# Designing a minibinder against a methionine sulfoxide reductase

How does a small protein cover a surface that is both oily and charged? This site mixes aromatic rings with acidic side chains, and burying a polar group costs energy unless it finds a partner. The target is peptide-methionine (S)-S-oxide reductase from core chlorophytes, and the binder is an 82-residue helical miniprotein.

Target sequence: MQSLRSHTCRRTALSRSPKLQAMGLFGFNNVFSFFGKPEGCKLAAKEAPAGLKLATFAGGCFWGLELAYQRVPGVISTTVGYTGGSDPAPNYDSVCSGRTGHAEAVQCTYDPKECTYEQLLDTFFARVDPTTSNRQGNDWGTQYRSAIYFHDEEQRQAAAARMAILSDQLKAGAAPARWLGNRLVVELQPAGDYFIAEDYHQQYLSRGGRFGNAQSAAKGCKDPIRCYG

Starting binder: SFLELLREYGPGISPEELRALRDIIERARRLAREGRLTEEGLRQLRSYMAFQARAFGVSDPESKRRLSEAKEEVVREIRAEQ

Every structure and binding outcome here is a prediction model's judgment, not a measurement. Each mutant is made from, and compared with, the best design so far, called the incumbent.

## 1. What does Ala55Phe do?

The mutant scores far below the incumbent. Ala55, on binder helix 3, only grazes the target's Trp63, Tyr204 and Arg210, and with phenylalanine there the model finds no convincing complex. Aromatic neighbours may look inviting, but the gap is probably too small for a ring.

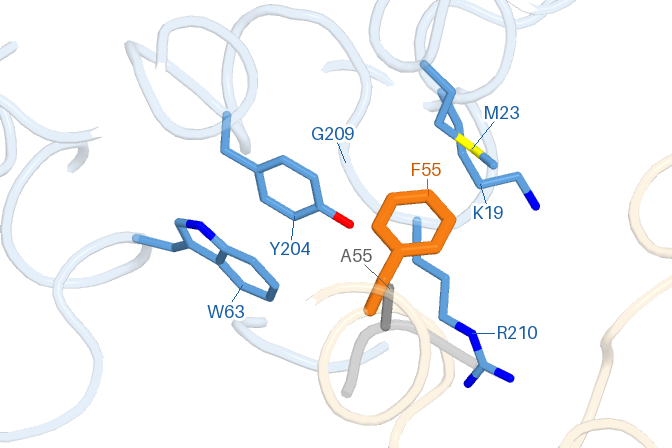
Ala55Phe near the target's Trp63, Tyr204 and Arg210, with the old side chain gray, the new one orange and target residues blue. Here and below, any dashes link polar atoms that lie close in one sampled model; only those that persist from model to model count as bonds in the text.

## 2. How does Gln44Asp fare?

It scores about level, so the incumbent stays. Gln44, on helix 3, rests against the target's Phe34 and hydrogen-bonds to the backbone of its Glu39. Aspartate gives up both contacts and lies against Glu39, acid beside acid. That this costs so little suggests a forgiving position.

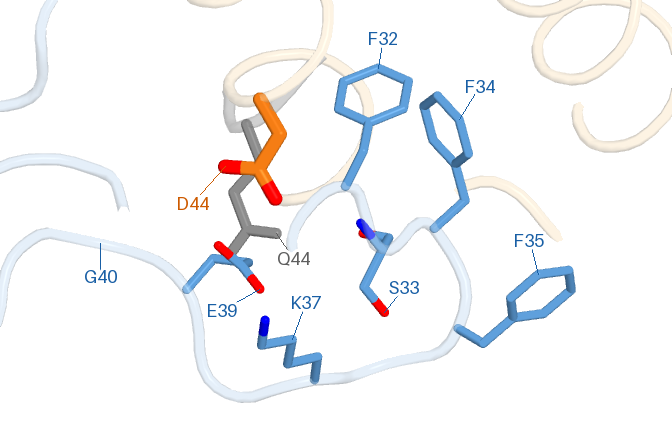
Gln44Asp with the target's Phe34, Phe35 and Glu39.

## 3. What comes of Thr38Ile + Arg43His?

By the model, this mutant is far less likely to bind, and its placement is uncertain. The binder's loop residue Thr38 only brushes the target's Phe35, while Arg43, on helix 3, hydrogen-bonds to the backbone of the target's Ala89. Histidine may be too short for that bond, or isoleucine may disturb the loop; the pair cannot tell us which.

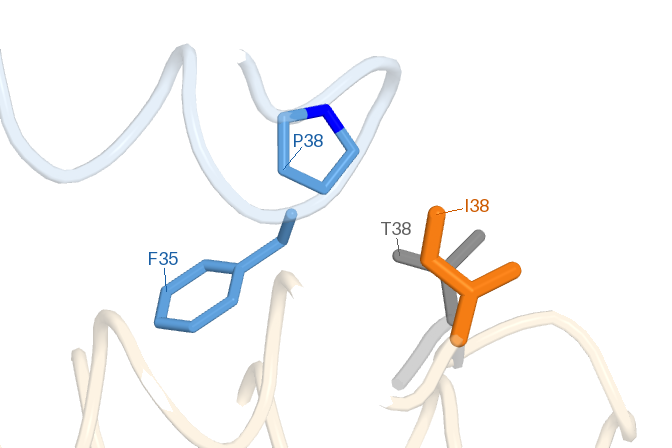
Thr38Ile beside the target's Phe35 and Pro38.

## 4. Does Arg54Lys make a difference?

It scores above the incumbent and replaces it. At this helix 3 position, both residues lie against the target's Trp63 and Tyr228 and hydrogen-bond to Tyr228. The other partners change: arginine pairs with the target's Glu104 and hydrogen-bonds to Tyr92, whereas lysine pairs with Asp139 and hydrogen-bonds to Tyr144. Lysine's compact charged tip seems to suit this aromatic pocket better. The binder's Ile24 and Tyr48 also pick up contact with the target's Val31.

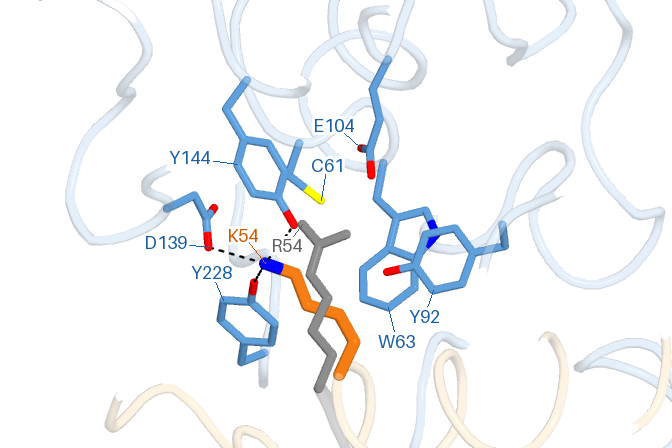
Arg54Lys among the target's Trp63, Tyr92, Glu104, Asp139, Tyr144 and Tyr228.

## 5. What about Glu16Gln?

The model sees little difference, and the edit is dropped. Glu16, on binder helix 2, hardly meets the target's Lys19, and glutamine makes no lasting contact. A charge this peripheral apparently contributes little.

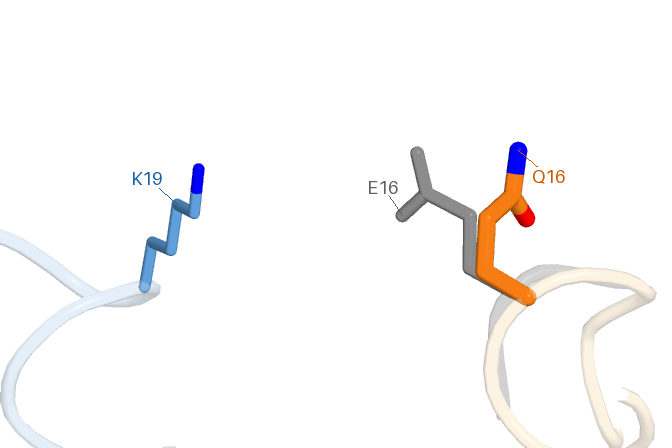
Glu16Gln near the target's Lys19.

## 6. Where does Arg43Gly + Lys54Glu land?

It lands far below the incumbent, with no dependable pose. Glutamate would put a negative charge where the binder's Lys54 pairs with the target's Asp139. Glycine removes the side chain that reaches the target's Ala89 and may loosen helix 3. Either edit could be responsible.

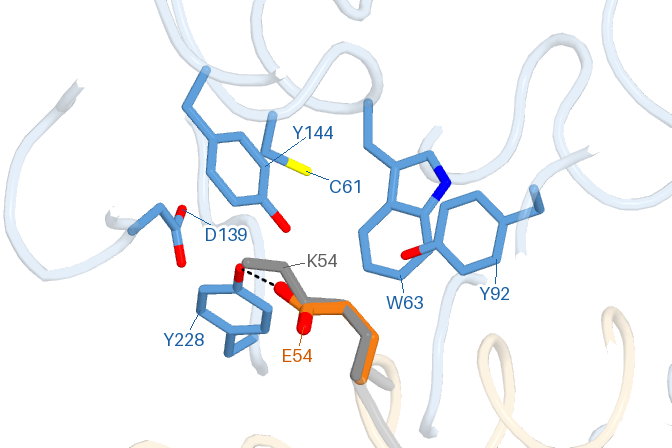
Lys54Glu with the target's Trp63, Asp139, Tyr144 and Tyr228.

## 7. How does the model judge Ser47Val + Lys71Arg?

It finds this mutant much less likely to bind and cannot place it reliably. The binder's Ser47, on helix 3, hydrogen-bonds to the target's Asn91 and to the backbone of Tyr92 and Asp93. Valine has no hydroxyl to offer. Arginine, on helix 4, could in principle keep Lys71's salt bridge to the target's Asp93, so valine is the likelier cause, though it is not tested alone.

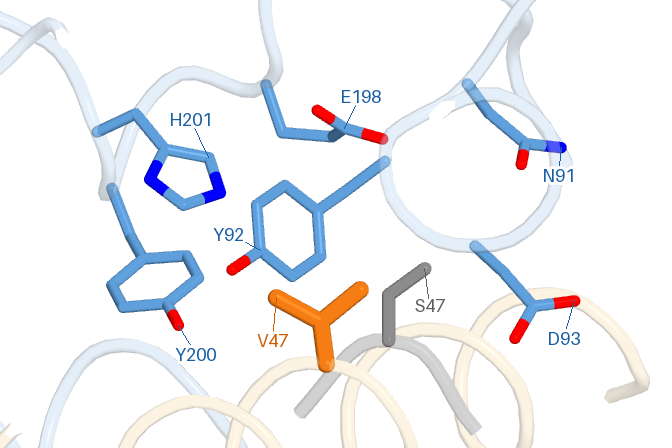
Ser47Val beside the target's Asn91, Tyr92, Asp93 and Tyr200.

## 8. What follows from Arg46Tyr + Lys54Arg?

The mutant scores well below the incumbent, and no clear complex emerges. Restoring Arg54 makes this the starting binder with only Tyr46 added. Since the starting binder does have a defined pose, its loss points to the tyrosine. Arg46, on helix 3, forms a salt bridge with the target's Asp93, which a bulky neutral ring cannot do.

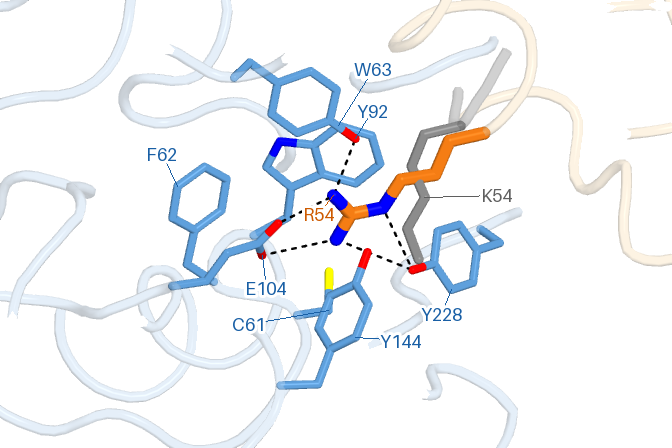
Lys54Arg with the target's Trp63, Tyr92, Glu104, Tyr144 and Tyr228.

## 9. And Tyr48Val + Lys71Pro?

This pair is far less likely to bind, by the model, which settles on no arrangement. The binder's Tyr48, on helix 3, leans on the target's Val31 and Tyr200, and valine would cover less of them. Proline removes the charge that meets the target's Asp93 and may kink helix 4. The two effects cannot be separated.

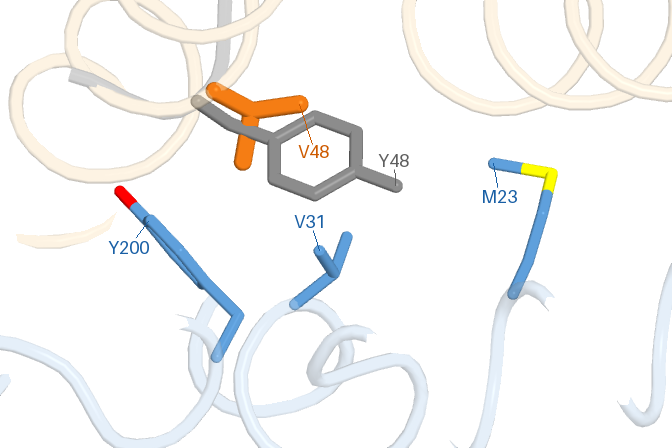
Tyr48Val, overlaid on the earlier design's pose, with the target's Met23, Val31 and Tyr200.

## 10. What does Leu31Met change?

The mutant scores on a par with the incumbent, which stays. Both side chains, on helix 2, rest against the target's Phe35. The binder's Leu45 gains contact with that ring as its Arg27 loses it, which looks like an even exchange.

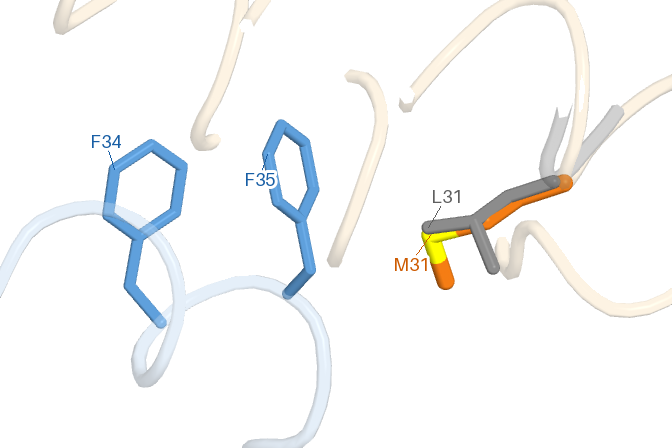
Leu31Met beside the target's Phe34 and Phe35.

## 11. How does Gly41Met + Ala50Val compare?

By the model it is more likely to bind, and both edits join the incumbent. On helix 3, Gly41 only skims the target's Phe34 and Pro38, while methionine reaches Phe35. Ala50 touches the target's Tyr92, and valine extends that contact to Asp93 and Cys96. Both plausibly fill spare room, and replacing glycine may steady the helix, but neither edit can claim the gain alone.

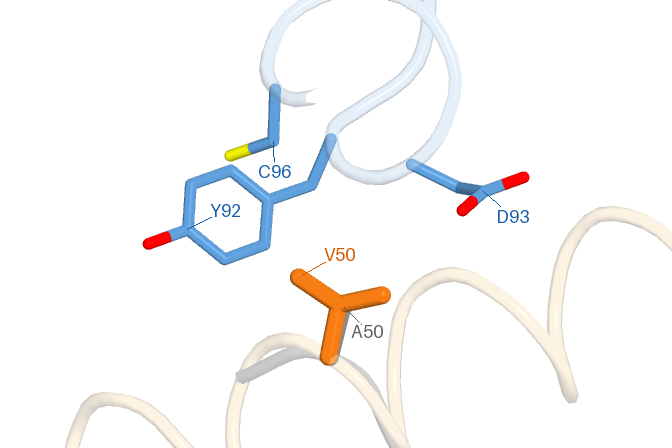
Ala50Val with the target's Tyr92, Asp93 and Cys96.

## 12. Does Ile24Leu matter?

It scores much the same and is not kept. On helix 2, leucine retains isoleucine's contacts with the target's Phe34 and Phe35 but lets go of Val31. Either hydrophobic shape seems adequate.

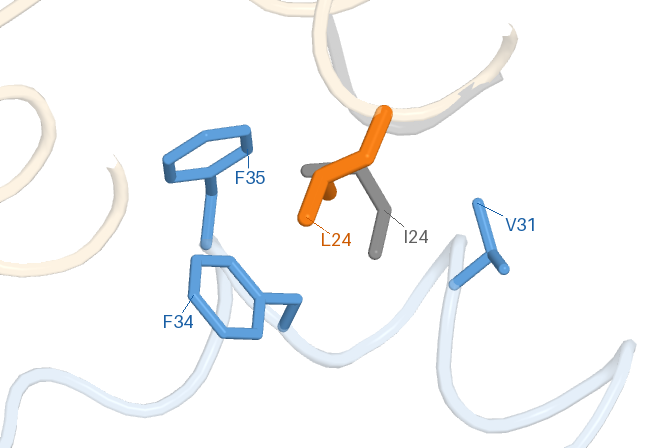
Ile24Leu with the target's Val31, Phe34 and Phe35.

## 13. What happens with Arg43Leu + Val50Phe?

The mutant scores far below the incumbent and has no trustworthy pose. The binder's Arg43 now only brushes the target's Asn91, whereas Val50 sits against the target's Tyr92, Asp93 and Cys96. A phenyl ring may overfill that space. Still, every mutant altering Arg43 has fared badly, always with a second edit, so leucine cannot be cleared.

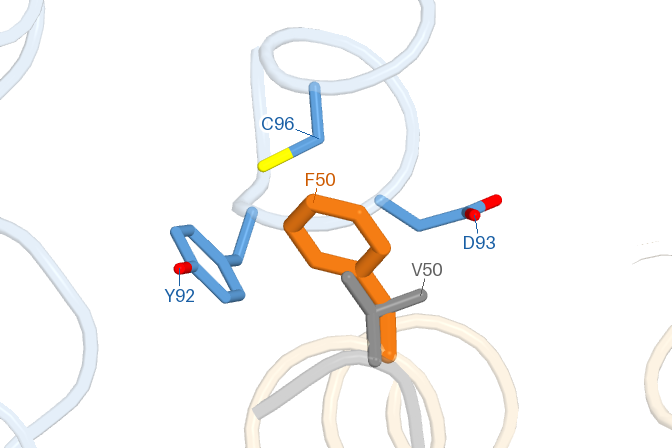
Val50Phe, overlaid on the earlier design's pose, with the target's Tyr92, Asp93 and Cys96.

## 14. What is the effect of Ser47Arg?

The model rates it far less likely to bind and cannot position it with confidence. This time the binder's position 47 changes alone. Serine nestles against the target's Asn91, Tyr92 and Asp93, while its backbone hydrogen-bonds to Tyr200. Arginine can donate hydrogen bonds too, but is probably much too large. Together with the valine mutant, this suggests a need for something both small and polar.

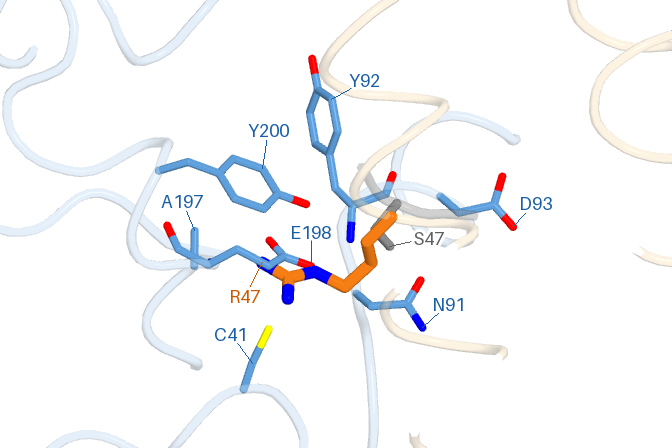
Ser47Arg, overlaid on the earlier design's pose, with the target's Asn91, Tyr92, Asp93 and Tyr200.

## 15. How does Glu40Asp + Leu45Pro turn out?

It scores a long way below the incumbent, with the complex unresolved. The binder's Glu40 hydrogen-bonds to the backbone of the target's Gly40, which the shorter aspartate may not reach. Leu45 contacts the target's Phe35, and proline there could distort helix 3, the main binding helix. Proline is the stronger suspect, though neither edit is isolated.

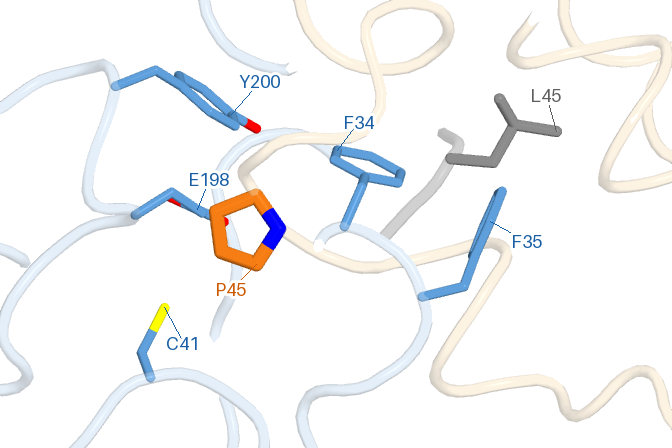
Leu45Pro, overlaid on the earlier design's pose, with the target's Phe34, Phe35 and Tyr200.

## 16. What does Gln44Glu bring?

It is about as likely to bind, by the model, and the incumbent stands. The binder's Gln44 by now makes only glancing contacts, and glutamate likewise just grazes the target's Phe34 and Phe35. As with aspartate, the position appears to tolerate an acid.

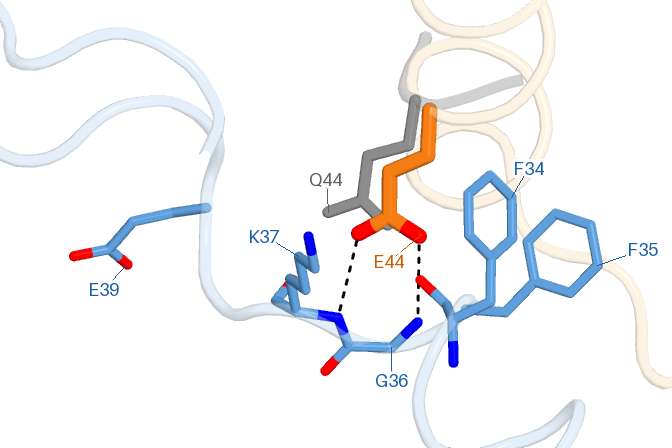
Gln44Glu near the target's Phe34, Phe35, Lys37 and Glu39.

## 17. Where does Leu31Glu stand?

It scores above the incumbent and takes its place. The binder's Leu31 touches the target's Phe35, yet glutamate holds no persistent contact with the target. The contacts do not explain the gain. Glutamate may favor helix 2 or suit exposure to water, but that is conjecture.

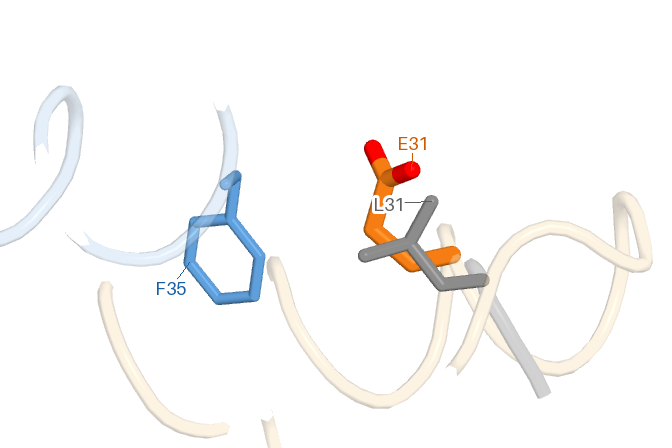
Leu31Glu beside the target's Phe35.

## What does this target want from a binder?

The best design carries Leu31Glu + Gly41Met + Ala50Val + Arg54Lys. It scores far above the starting binder, and the model is confident of its interface.

Best binder: SFLELLREYGPGISPEELRALRDIIERARREAREGRLTEEMLRQLRSYMVFQAKAFGVSDPESKRRLSEAKEEVVREIRAEQ

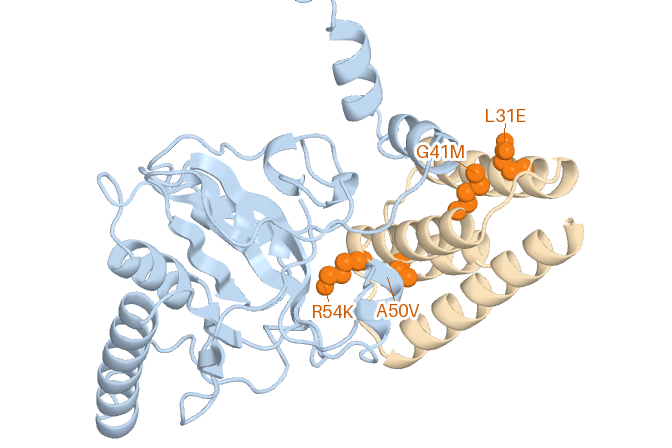
The whole final complex, with the target pale blue, the binder pale orange and side chains that differ from the start as orange spheres.

The predictions favor an interface carried by helix 3. Binder position 54 does best with lysine, which lies between the target's Trp63 and Tyr228 and pairs with Asp139. Position 47 favors a small hydrogen-bonding serine, and position 50 accommodates a modest hydrophobe such as valine. Phe51, never varied, lies among the target's Trp63, Tyr92, Tyr200, His201 and Tyr204, with the binder's Tyr48 also meeting Tyr200. Basic residues at binder positions 46 and 71 flank the target's Asp93.

The target's Phe34 and Phe35 form a second patch, covered by the binder's Ile24, Ala28 and Met41, with help from Arg27. Binder positions 16 and 44 tolerate the polar swaps tried, and position 31 is predicted to prefer glutamate to leucine.

The predictions argue against bulky replacements at binder positions 46, 47 and 55. On the weaker evidence of paired edits, they also discourage a ring at 50, an acid at 54, replacing Arg43, and proline within the helices.